# Substitutions in a minibinder against a bacterial DUF6265 domain-containing protein

Target, a bacterial DUF6265 domain-containing protein: MRALFFVFLLNCAWLSAQDTLQLQEGQYPPKGNLEQVSWITGHWQGEVFGGISEEIWSAPDGDSMMFVFRLVNEGKVTFYEIGHMREIDNTLLMQLKHFDGNLKGWESKDETVDFKLVKIEANKVYFEGITYELISENEMHVYVLVEGKEVLFKYRKS

Starting minibinder: MAMPRAFERMSEAEFREFLRTINSFFPQSFQLIGEKDPDAPPETKRLFKRILFYIAALAQDPEGPTDAELDRLVDLIDEWLARQ

Computed backbone of the complex, before any changes:
């Protein structure tokens, strides 16, 4: 009994090391609405990749919270992401496109990069491979899954 | 235990310094793709972003990359090179 308990505790600690999730095969996105994630609203700034990253999120309106991401290095825009979290089919979907610093887009006219909702908690929302977590009133973390590892964006409200 | 393929090209210390160097010049790599190959397919541009984000994730880990993570990085770079 005690040996099995210690083995489970070690495995639970290992599993708690990642902050991103995926939908399992056959799993559908859970119900969700933008009011559950409205704490994301605001102007957020952090340091990553040797530069300044920013995310600006609107309050919910029109079944949408629109956003922009901008990375600036050495006084120049490296790239943008423009998109939204939207309410659709009683769940949430995050959709975005990428742009160069001159606002020339990467994706085709009708193409988006989509992230389905996986889970909502009081101060943490999981989309497939991207998670937003409110740490405190003025601190938010964003976790981005890449090849089984996570990039961490530590934002402060500006 | 087999050595990661990255170390067939350079020492472990050299490769870890390479990761730190690339992470410090990350934005120039994005600009090169946008400016040097504007006709690249969207999926090729996203693959390059994925490579650079993976390098950044490996560089953020104070324990450094595992052998499996280094092998995965080599696989991604080989995939990107095959699209050139």
């Amino acid at each position: 009994m005690r040996a099995l308990f210690f083995v489970f505790l070690l495995n639970c600690a290992w599993l708690s090391a990642q902050d991103t999730l995926q939908l399992q095969e056959g799993q559908y996105p859970p119900k969700g609405n933008l009011e559950q994630v409205s704490w994301i609203t605001g102007h957020w700034q952090g340091e990553v990749f040797g530069g300044i990253s920013e995310e600006i999120w609107s309050a919910p309106d029109g079944d949408s919270m629109m956003f922009v991401f901008r990375l600036v290095n050495e006084g120049k825009v490296t790239f943008y992401e423009i998109g939204h979290m939207r309410e659709i089919d009683n769940t949430l979907l995050m959709q975005l496109k990428h742009f160069d610093g001159n606002l020339k887009g990467w994706e085709s006219k009708d193409e988006t990069v989509d992230f389905k909702l996986v889970k909502i908690e009081a101060n943490k929302v999981y989309f497939e491979g991207i998670t937003y977590e409110l740490i405190s009133e003025n601190e938010m973390h964003v976790y981005v899954l890449v090849e089984g590892k996570e990039v961490l964006f530590k934002y402060r409200k500006s | 235990m087999a050595m990661p393929r990255a170390f067939e090209r350079m020492s472990e210390a050299e490769f870890r310094e390479f990761l730190r160097t690339i992470n410090s010049f990350f934005p120039q790599s994005f600009q090169l793709i946008g400016e040097k190959d504007p006709d690249a397919p969207p999926e090729t541009k996203r693959l390059f972003k994925r490579i650079l984000f993976y390098i950044a994730a490996l560089a953020q880990d104070p324990e450094g990359p595992t052998d499996a993570e280094l092998d995965r990085l080599v696989d991604l770079i080989d995939e990107w090179l095959a699209r050139q």

All structures and binding outcomes below were predicted by computation, and none was measured.

## p.Ala57Pro + p.Asp61Gln

What this pair did to predicted binding was weaken it greatly relative to the starting design, which remained the reference. In binder helix 2, Ala57 had rested against target Lys149 and Val151, whereas proline reached only Val151. In the following loop, Asp61 had formed a salt bridge with target Lys149, which neutral glutamine reduced to a hydrogen bond. Proline also lacks the amide hydrogen that a helix needs, so backbone strain and the lost charge pair were both plausible causes.

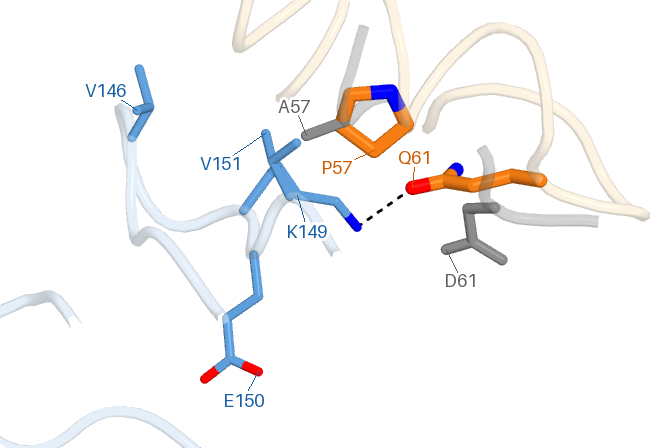
p.Ala57Pro and p.Asp61Gln near target Val146, Lys149, Glu150 and Val151, with old side chains in gray, new ones in orange and target residues in blue. In every panel, a dashed line is a polar contact in that particular model; the text counts only contacts that most of the models share.

## p.Gln28Pro + p.Arg50Tyr

Built from the reference, this variant was predicted to be a much weaker binder and was dropped. Binder Gln28, in helix 1, had only grazed target Glu74, while Arg50, in helix 2, had lain against target Val146 and Glu147 and formed a salt bridge with the latter. The variant could not be placed reliably on the target, so its contacts were unknown. Tyrosine could not supply the positive charge, and proline may have distorted helix 1.

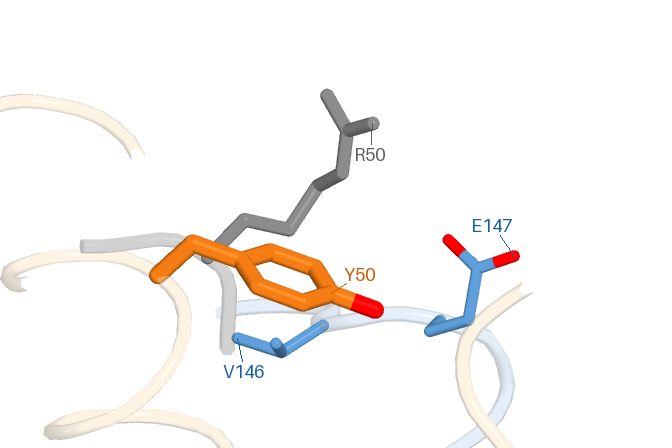
p.Arg50Tyr beside target Val146 and Glu147.

## p.Asn23Leu + p.Arg50Lys

With these substitutions, the target was predicted to find the binder a tighter partner, and the variant became the reference. Binder Lys50 kept the salt bridge to target Glu147 but gave up arginine's contact with Val146. In helix 1, Asn23 had brushed target Phe49, and leucine made no consistent contact. Elsewhere, binder Pro27 moved from target Asn73 to Phe49, and binder Asp39 paired with target Lys104, while binder Arg46 lost its bridge to target Glu111.

Leucine favors a helix more than asparagine does, which may have helped, but the contacts did not clearly explain the gain or assign it to either substitution.

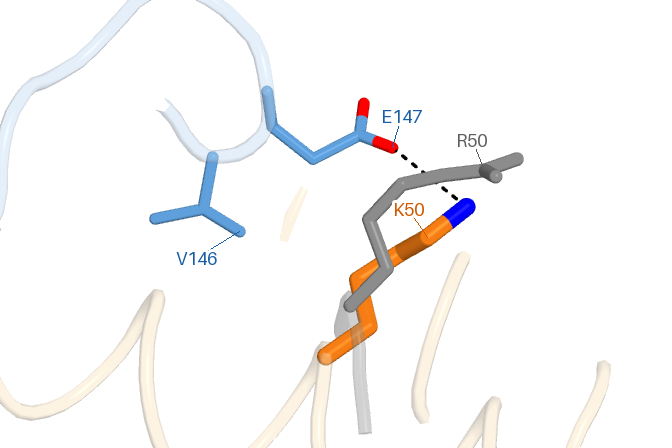
p.Arg50Lys beside target Val146 and Glu147.

## p.Lys49Ser + p.Asp61Lys

The predicted effect of this pair was to weaken binding severely, and the reference stood. Binder Lys49, in helix 2, had lain against target Phe79, His98 and Trp106, with a hydrogen bond to His98 and a salt bridge to Glu81. Serine is too short to do all this, and lysine at binder position 61 put a positive charge where aspartate had paired with target Lys149. No dependable binding arrangement emerged, so both explanations rested on the old contacts.

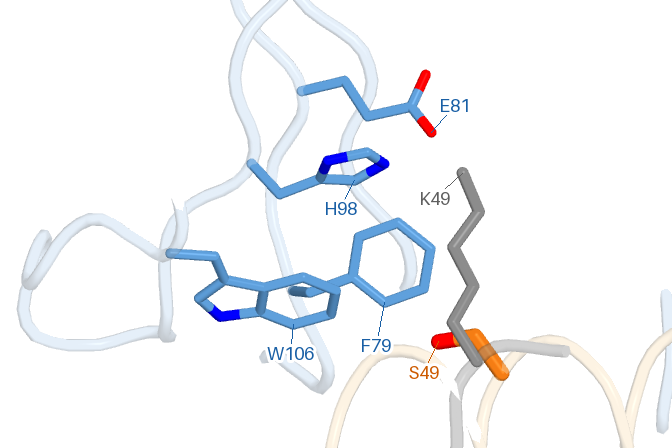
p.Lys49Ser with target Phe79, Glu81, His98 and Trp106, the variant superimposed on the reference pose.

## p.Leu58Tyr + p.Glu69Val

This variant came out as a far weaker binder than the reference in the prediction and was set aside. Binder Leu58, in helix 2, and Glu69, in helix 3, had both contacted target Lys149, the glutamate through a salt bridge. Tyrosine scarcely reached that lysine, and valine had no lasting contact with the target. Lys149 appeared to be best served by a snug aliphatic neighbor and nearby acids, and this variant reduced both.

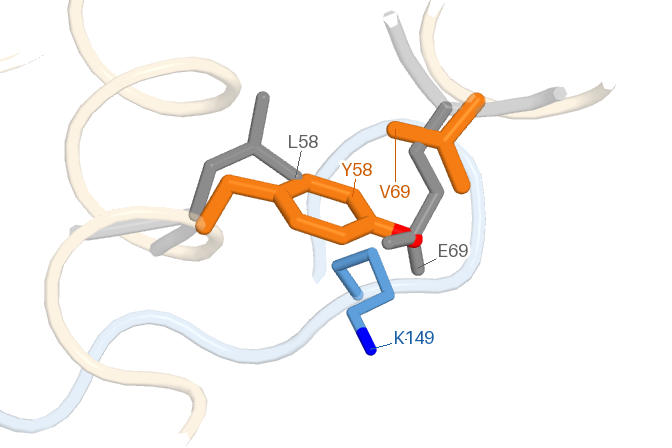
p.Glu69Val and p.Leu58Tyr around target Lys149.

## p.Lys45Ser + p.Lys50Arg

Engineering in this pair gave the target a much looser predicted partner, so the reference was kept. Binder Lys45, in helix 2, had leaned on target Asp100 and Trp106 and formed a salt bridge with the aspartate. Serine held neither contact. Arg50, a return to the starting residue, still paired with target Glu147. The binder settled differently, losing the link between its Asp39 and target Lys104. Shortening residue 45 was a likely cause, although the reversion may also have contributed.

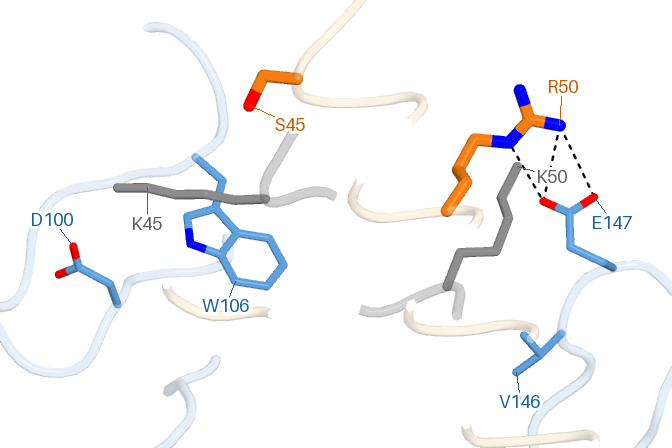
p.Lys50Arg and p.Lys45Ser with target Asp100, Trp106, Val146 and Glu147.

## p.Lys45Met + p.Leu58Tyr

What these substitutions did to modelled binding was weaken it sharply, and neither was retained. Binder Met45 preserved the contact with target Trp106 but, being uncharged, lost the salt bridge to Asp100. Binder Tyr58 again made only glancing contact with target Lys149. A long nonpolar chain might therefore have been insufficient at position 45, but Tyr58 had already appeared in a variant with much weaker predicted binding and could have accounted for the drop.

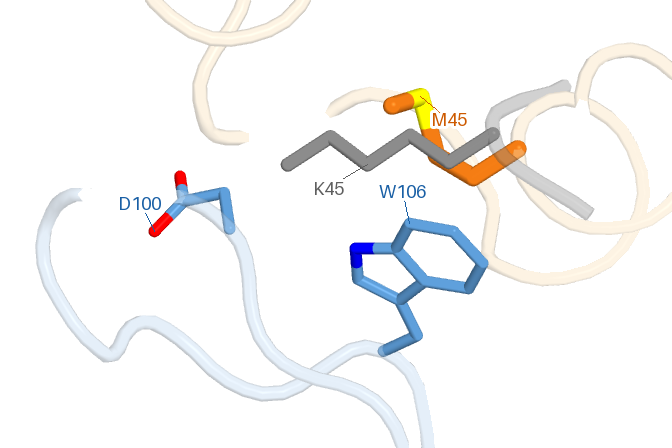
p.Lys45Met beside target Asp100 and Trp106.

## p.Phe30Ile + p.Pro42Tyr

Made from the reference, this variant was computed to be the weaker binder by a wide margin and was discarded. Binder Phe30, in helix 1, had lacked a stable contact in the reference, whereas isoleucine touched target Thr78. Binder Pro42, in helix 2, had sat against target Trp106, and tyrosine instead hydrogen-bonded to Glu111. The binder changed position and lost contacts with target Phe49, Asn73 and Lys104 while gaining others. The new interactions apparently did not compensate for the disturbed fit.

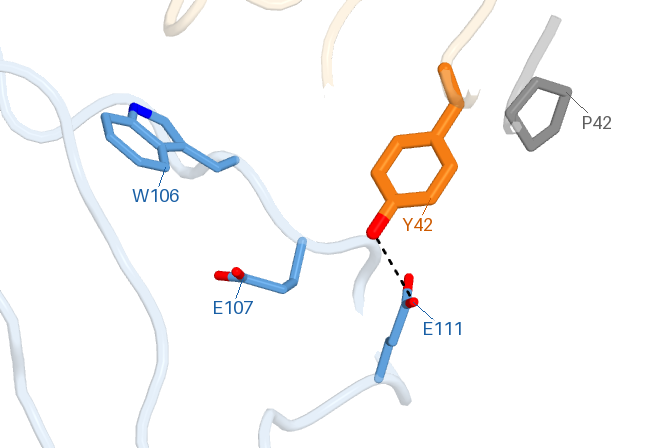
p.Pro42Tyr near target Trp106, Glu107 and Glu111, the old binder superimposed on the new pose.

## p.Ala56Lys + p.Glu69Asn

The target was predicted to find this variant a far looser partner, leaving the reference in place. Binder Ala56, in helix 2, had touched target Phe49. Lysine extended this to Val48 and Val151, but brought a charge into nonpolar surroundings. Binder Asn69 lost the salt bridge to target Lys149 and only skimmed it. An unpaired charge at one site and a broken pair at the other probably outweighed the added packing.

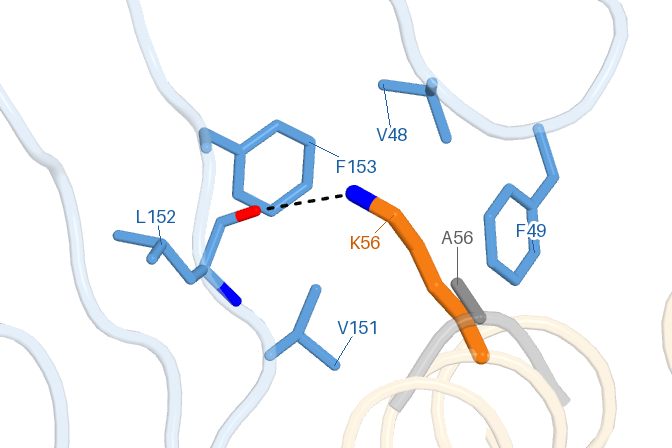
p.Ala56Lys among target Val48, Phe49, Val151, Leu152 and Phe153.

## p.Arg46Pro + p.Phe53Glu

These substitutions weakened predicted binding drastically and were not carried forward. In helix 2, binder Arg46 had contacted target Trp106, hydrogen-bonded to its backbone and formed a salt bridge with Glu107. Binder Phe53 had occupied a hydrophobic patch on the target's strands, made of Phe79, Val146, Val151 and Phe153. The prediction gave no trustworthy placement for the variant. Either a proline within the helix or a carboxylate facing that patch could have been enough.

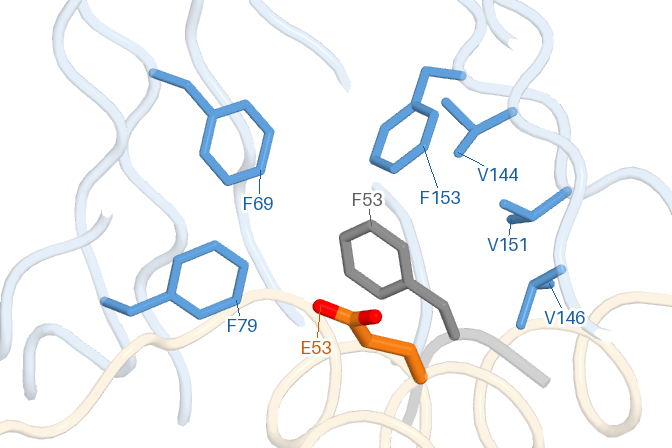
p.Phe53Glu with target Phe69, Phe79, Val144, Val146, Val151 and Phe153, the variant superimposed on the reference pose.

## p.Lys45Arg + p.Leu76Lys

Against the reference, this variant was expected to bind much more weakly, and it was dropped. Binder Arg45 hydrogen-bonded to the backbone of target Trp106 but lost lysine's salt bridge to Asp100. In helix 3, binder Lys76 kept leucine's contact with target Glu147 and added a salt bridge. The binder nevertheless moved, and its Asp39 separated from target Lys104. Preserving charge at position 45 had not preserved the pairing, and replacing Leu76 may also have disturbed the binder's own helix packing.

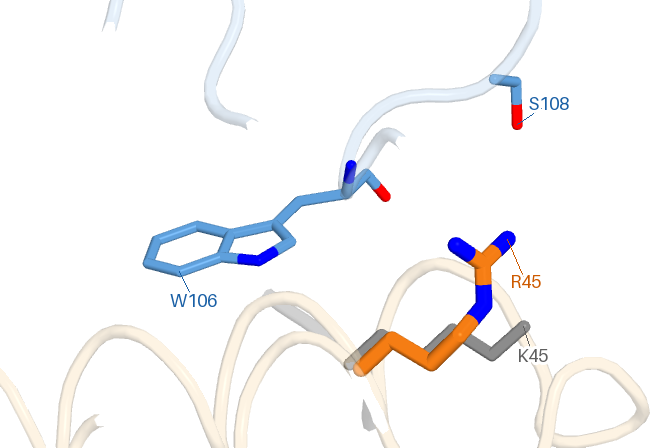
p.Lys45Arg near target Trp106 and Ser108, the old binder superimposed on the new pose.

## p.Pro27Phe + p.Leu58Arg

Introducing this pair made the binder a far looser predicted partner for the target, and the reference was unchanged. In helix 1, binder Phe27 kept proline's contact with target Phe49 and added Asn73. Binder Arg58 lost leucine's contact with target Lys149, possibly through repulsion between like charges. The binder sat differently, and its Asp61 no longer nestled against that lysine. Disruption there was a plausible cause, though the bulk of Phe27 could not be excluded.

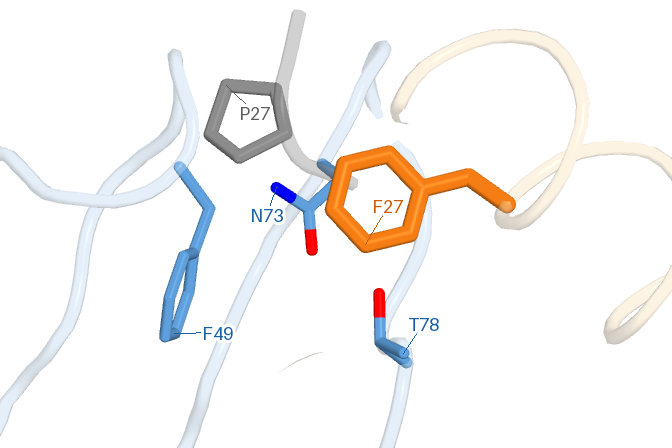
p.Pro27Phe near target Phe49, Asn73 and Thr78, the old binder superimposed on the new pose.

## p.Pro27Ile + p.Arg46Tyr

What this pair did to predicted binding was strengthen it, and the variant became the reference. Binder Ile27 contacted target Asn73, where proline had touched Phe49. Binder Leu19, Arg20 and Leu23 now gathered around that target phenylalanine. Binder Tyr46 lay against target Trp106 and Glu107, with a hydrogen bond to Glu107 replacing arginine's salt bridge. The contacts of binder Asp39 with target Lys104 and binder Pro42 with target Trp106 were lost, so neither appeared essential.

Removing proline may have let helix 1 cover target Phe49 more fully, while tyrosine suited a site that was both aromatic and polar. Neither substitution was tested alone.

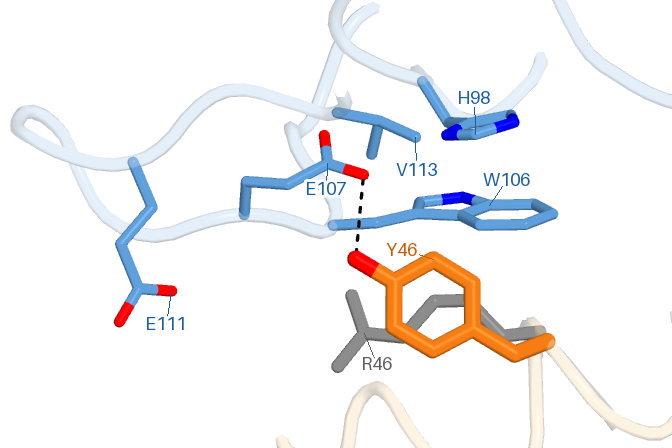
p.Arg46Tyr among target His98, Trp106, Glu107, Glu111 and Val113.

## p.Phe30Trp + p.Gln31Asn

Built from the new reference, this variant was predicted to be neither appreciably stronger nor weaker, and it was not adopted. Binder Trp30 kept the contact that phenylalanine now made with target Trp106, and also touched Thr78 and hydrogen-bonded to its backbone. Next door, binder Gln31 had rested on target Lys76, which the shorter asparagine hardly reached. Binder Arg72 also lost packing against target Glu147. The gains and losses may have cancelled.

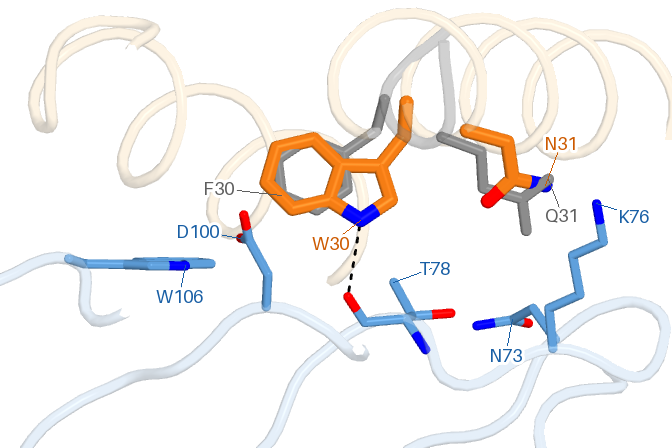
p.Phe30Trp and p.Gln31Asn with target Asn73, Lys76, Thr78, Asp100 and Trp106.

## p.Gln28Arg + p.Phe53Leu

With this pair, the target was predicted to find an essentially unchanged partner, and the reference was retained. Binder Arg28 turned a marginal contact with target Glu74 into a salt bridge. Binder Leu53 still met target Val146, Val151 and Phe153 but no longer reached Phe79 or Val144. The patch seemed to tolerate a smaller hydrophobic residue, although the new salt bridge could have masked a cost.

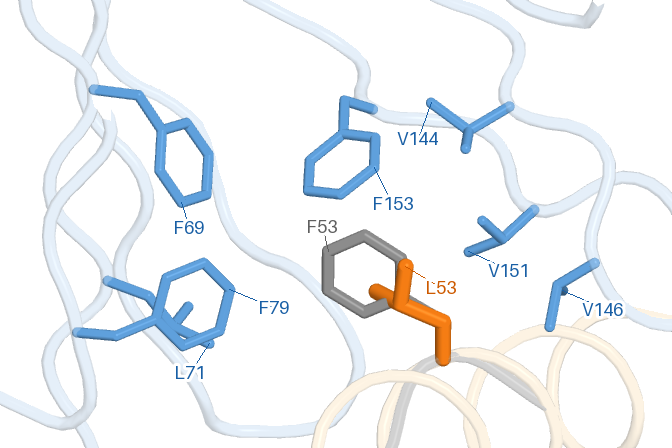
p.Phe53Leu with target Phe69, Leu71, Phe79, Val144, Val146, Val151 and Phe153.

## The resulting design

The best design carried p.Asn23Leu + p.Pro27Ile + p.Arg46Tyr + p.Arg50Lys. It was predicted to bind far more strongly than the starting design, with a confidently modelled interface.

Final sequence: MAMPRAFERMSEAEFREFLRTILSFFIQSFQLIGEKDPDAPPETKYLFKKILFYIAALAQDPEGPTDAELDRLVDLIDEWLARQ

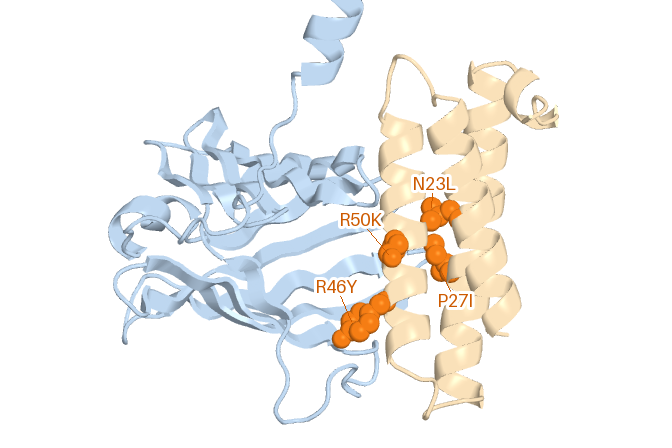
The whole final complex, with the target in pale blue, the binder in pale orange and the side chains that differ from the start as orange spheres.

## What this target wants from a binder

Because substitutions came in pairs, each preference remained an inference. The predictions favored a hydrophobic center on binder helix 2, with Phe53, or possibly leucine, over the target patch around Val146, Val151 and Phe153. They also favored covering target Phe49 with binder Leu19, Arg20, Leu23, Ile55 and Ala59, alongside Ile27 against target Asn73.

Around target Trp106, the favored binder residues were aromatics at positions 30 and 46 and lysines at 45 and 49, whose long chains met the ring while their charges paired with target Asp100 and Glu81. Target Glu147 was matched by binder Lys50 and Arg72. Target Lys149 was matched by the binder's acidic Asp61 and Glu69 and nonpolar Ala57 and Leu58.

The predictions disfavored variants that added proline within a helix, placed charge against the hydrophobic surfaces, replaced binder Lys45 or Lys49, or stripped target Lys149 of its partners. An extra hydrogen bond or salt bridge did not by itself improve predicted binding when existing contacts were given up in the same variant.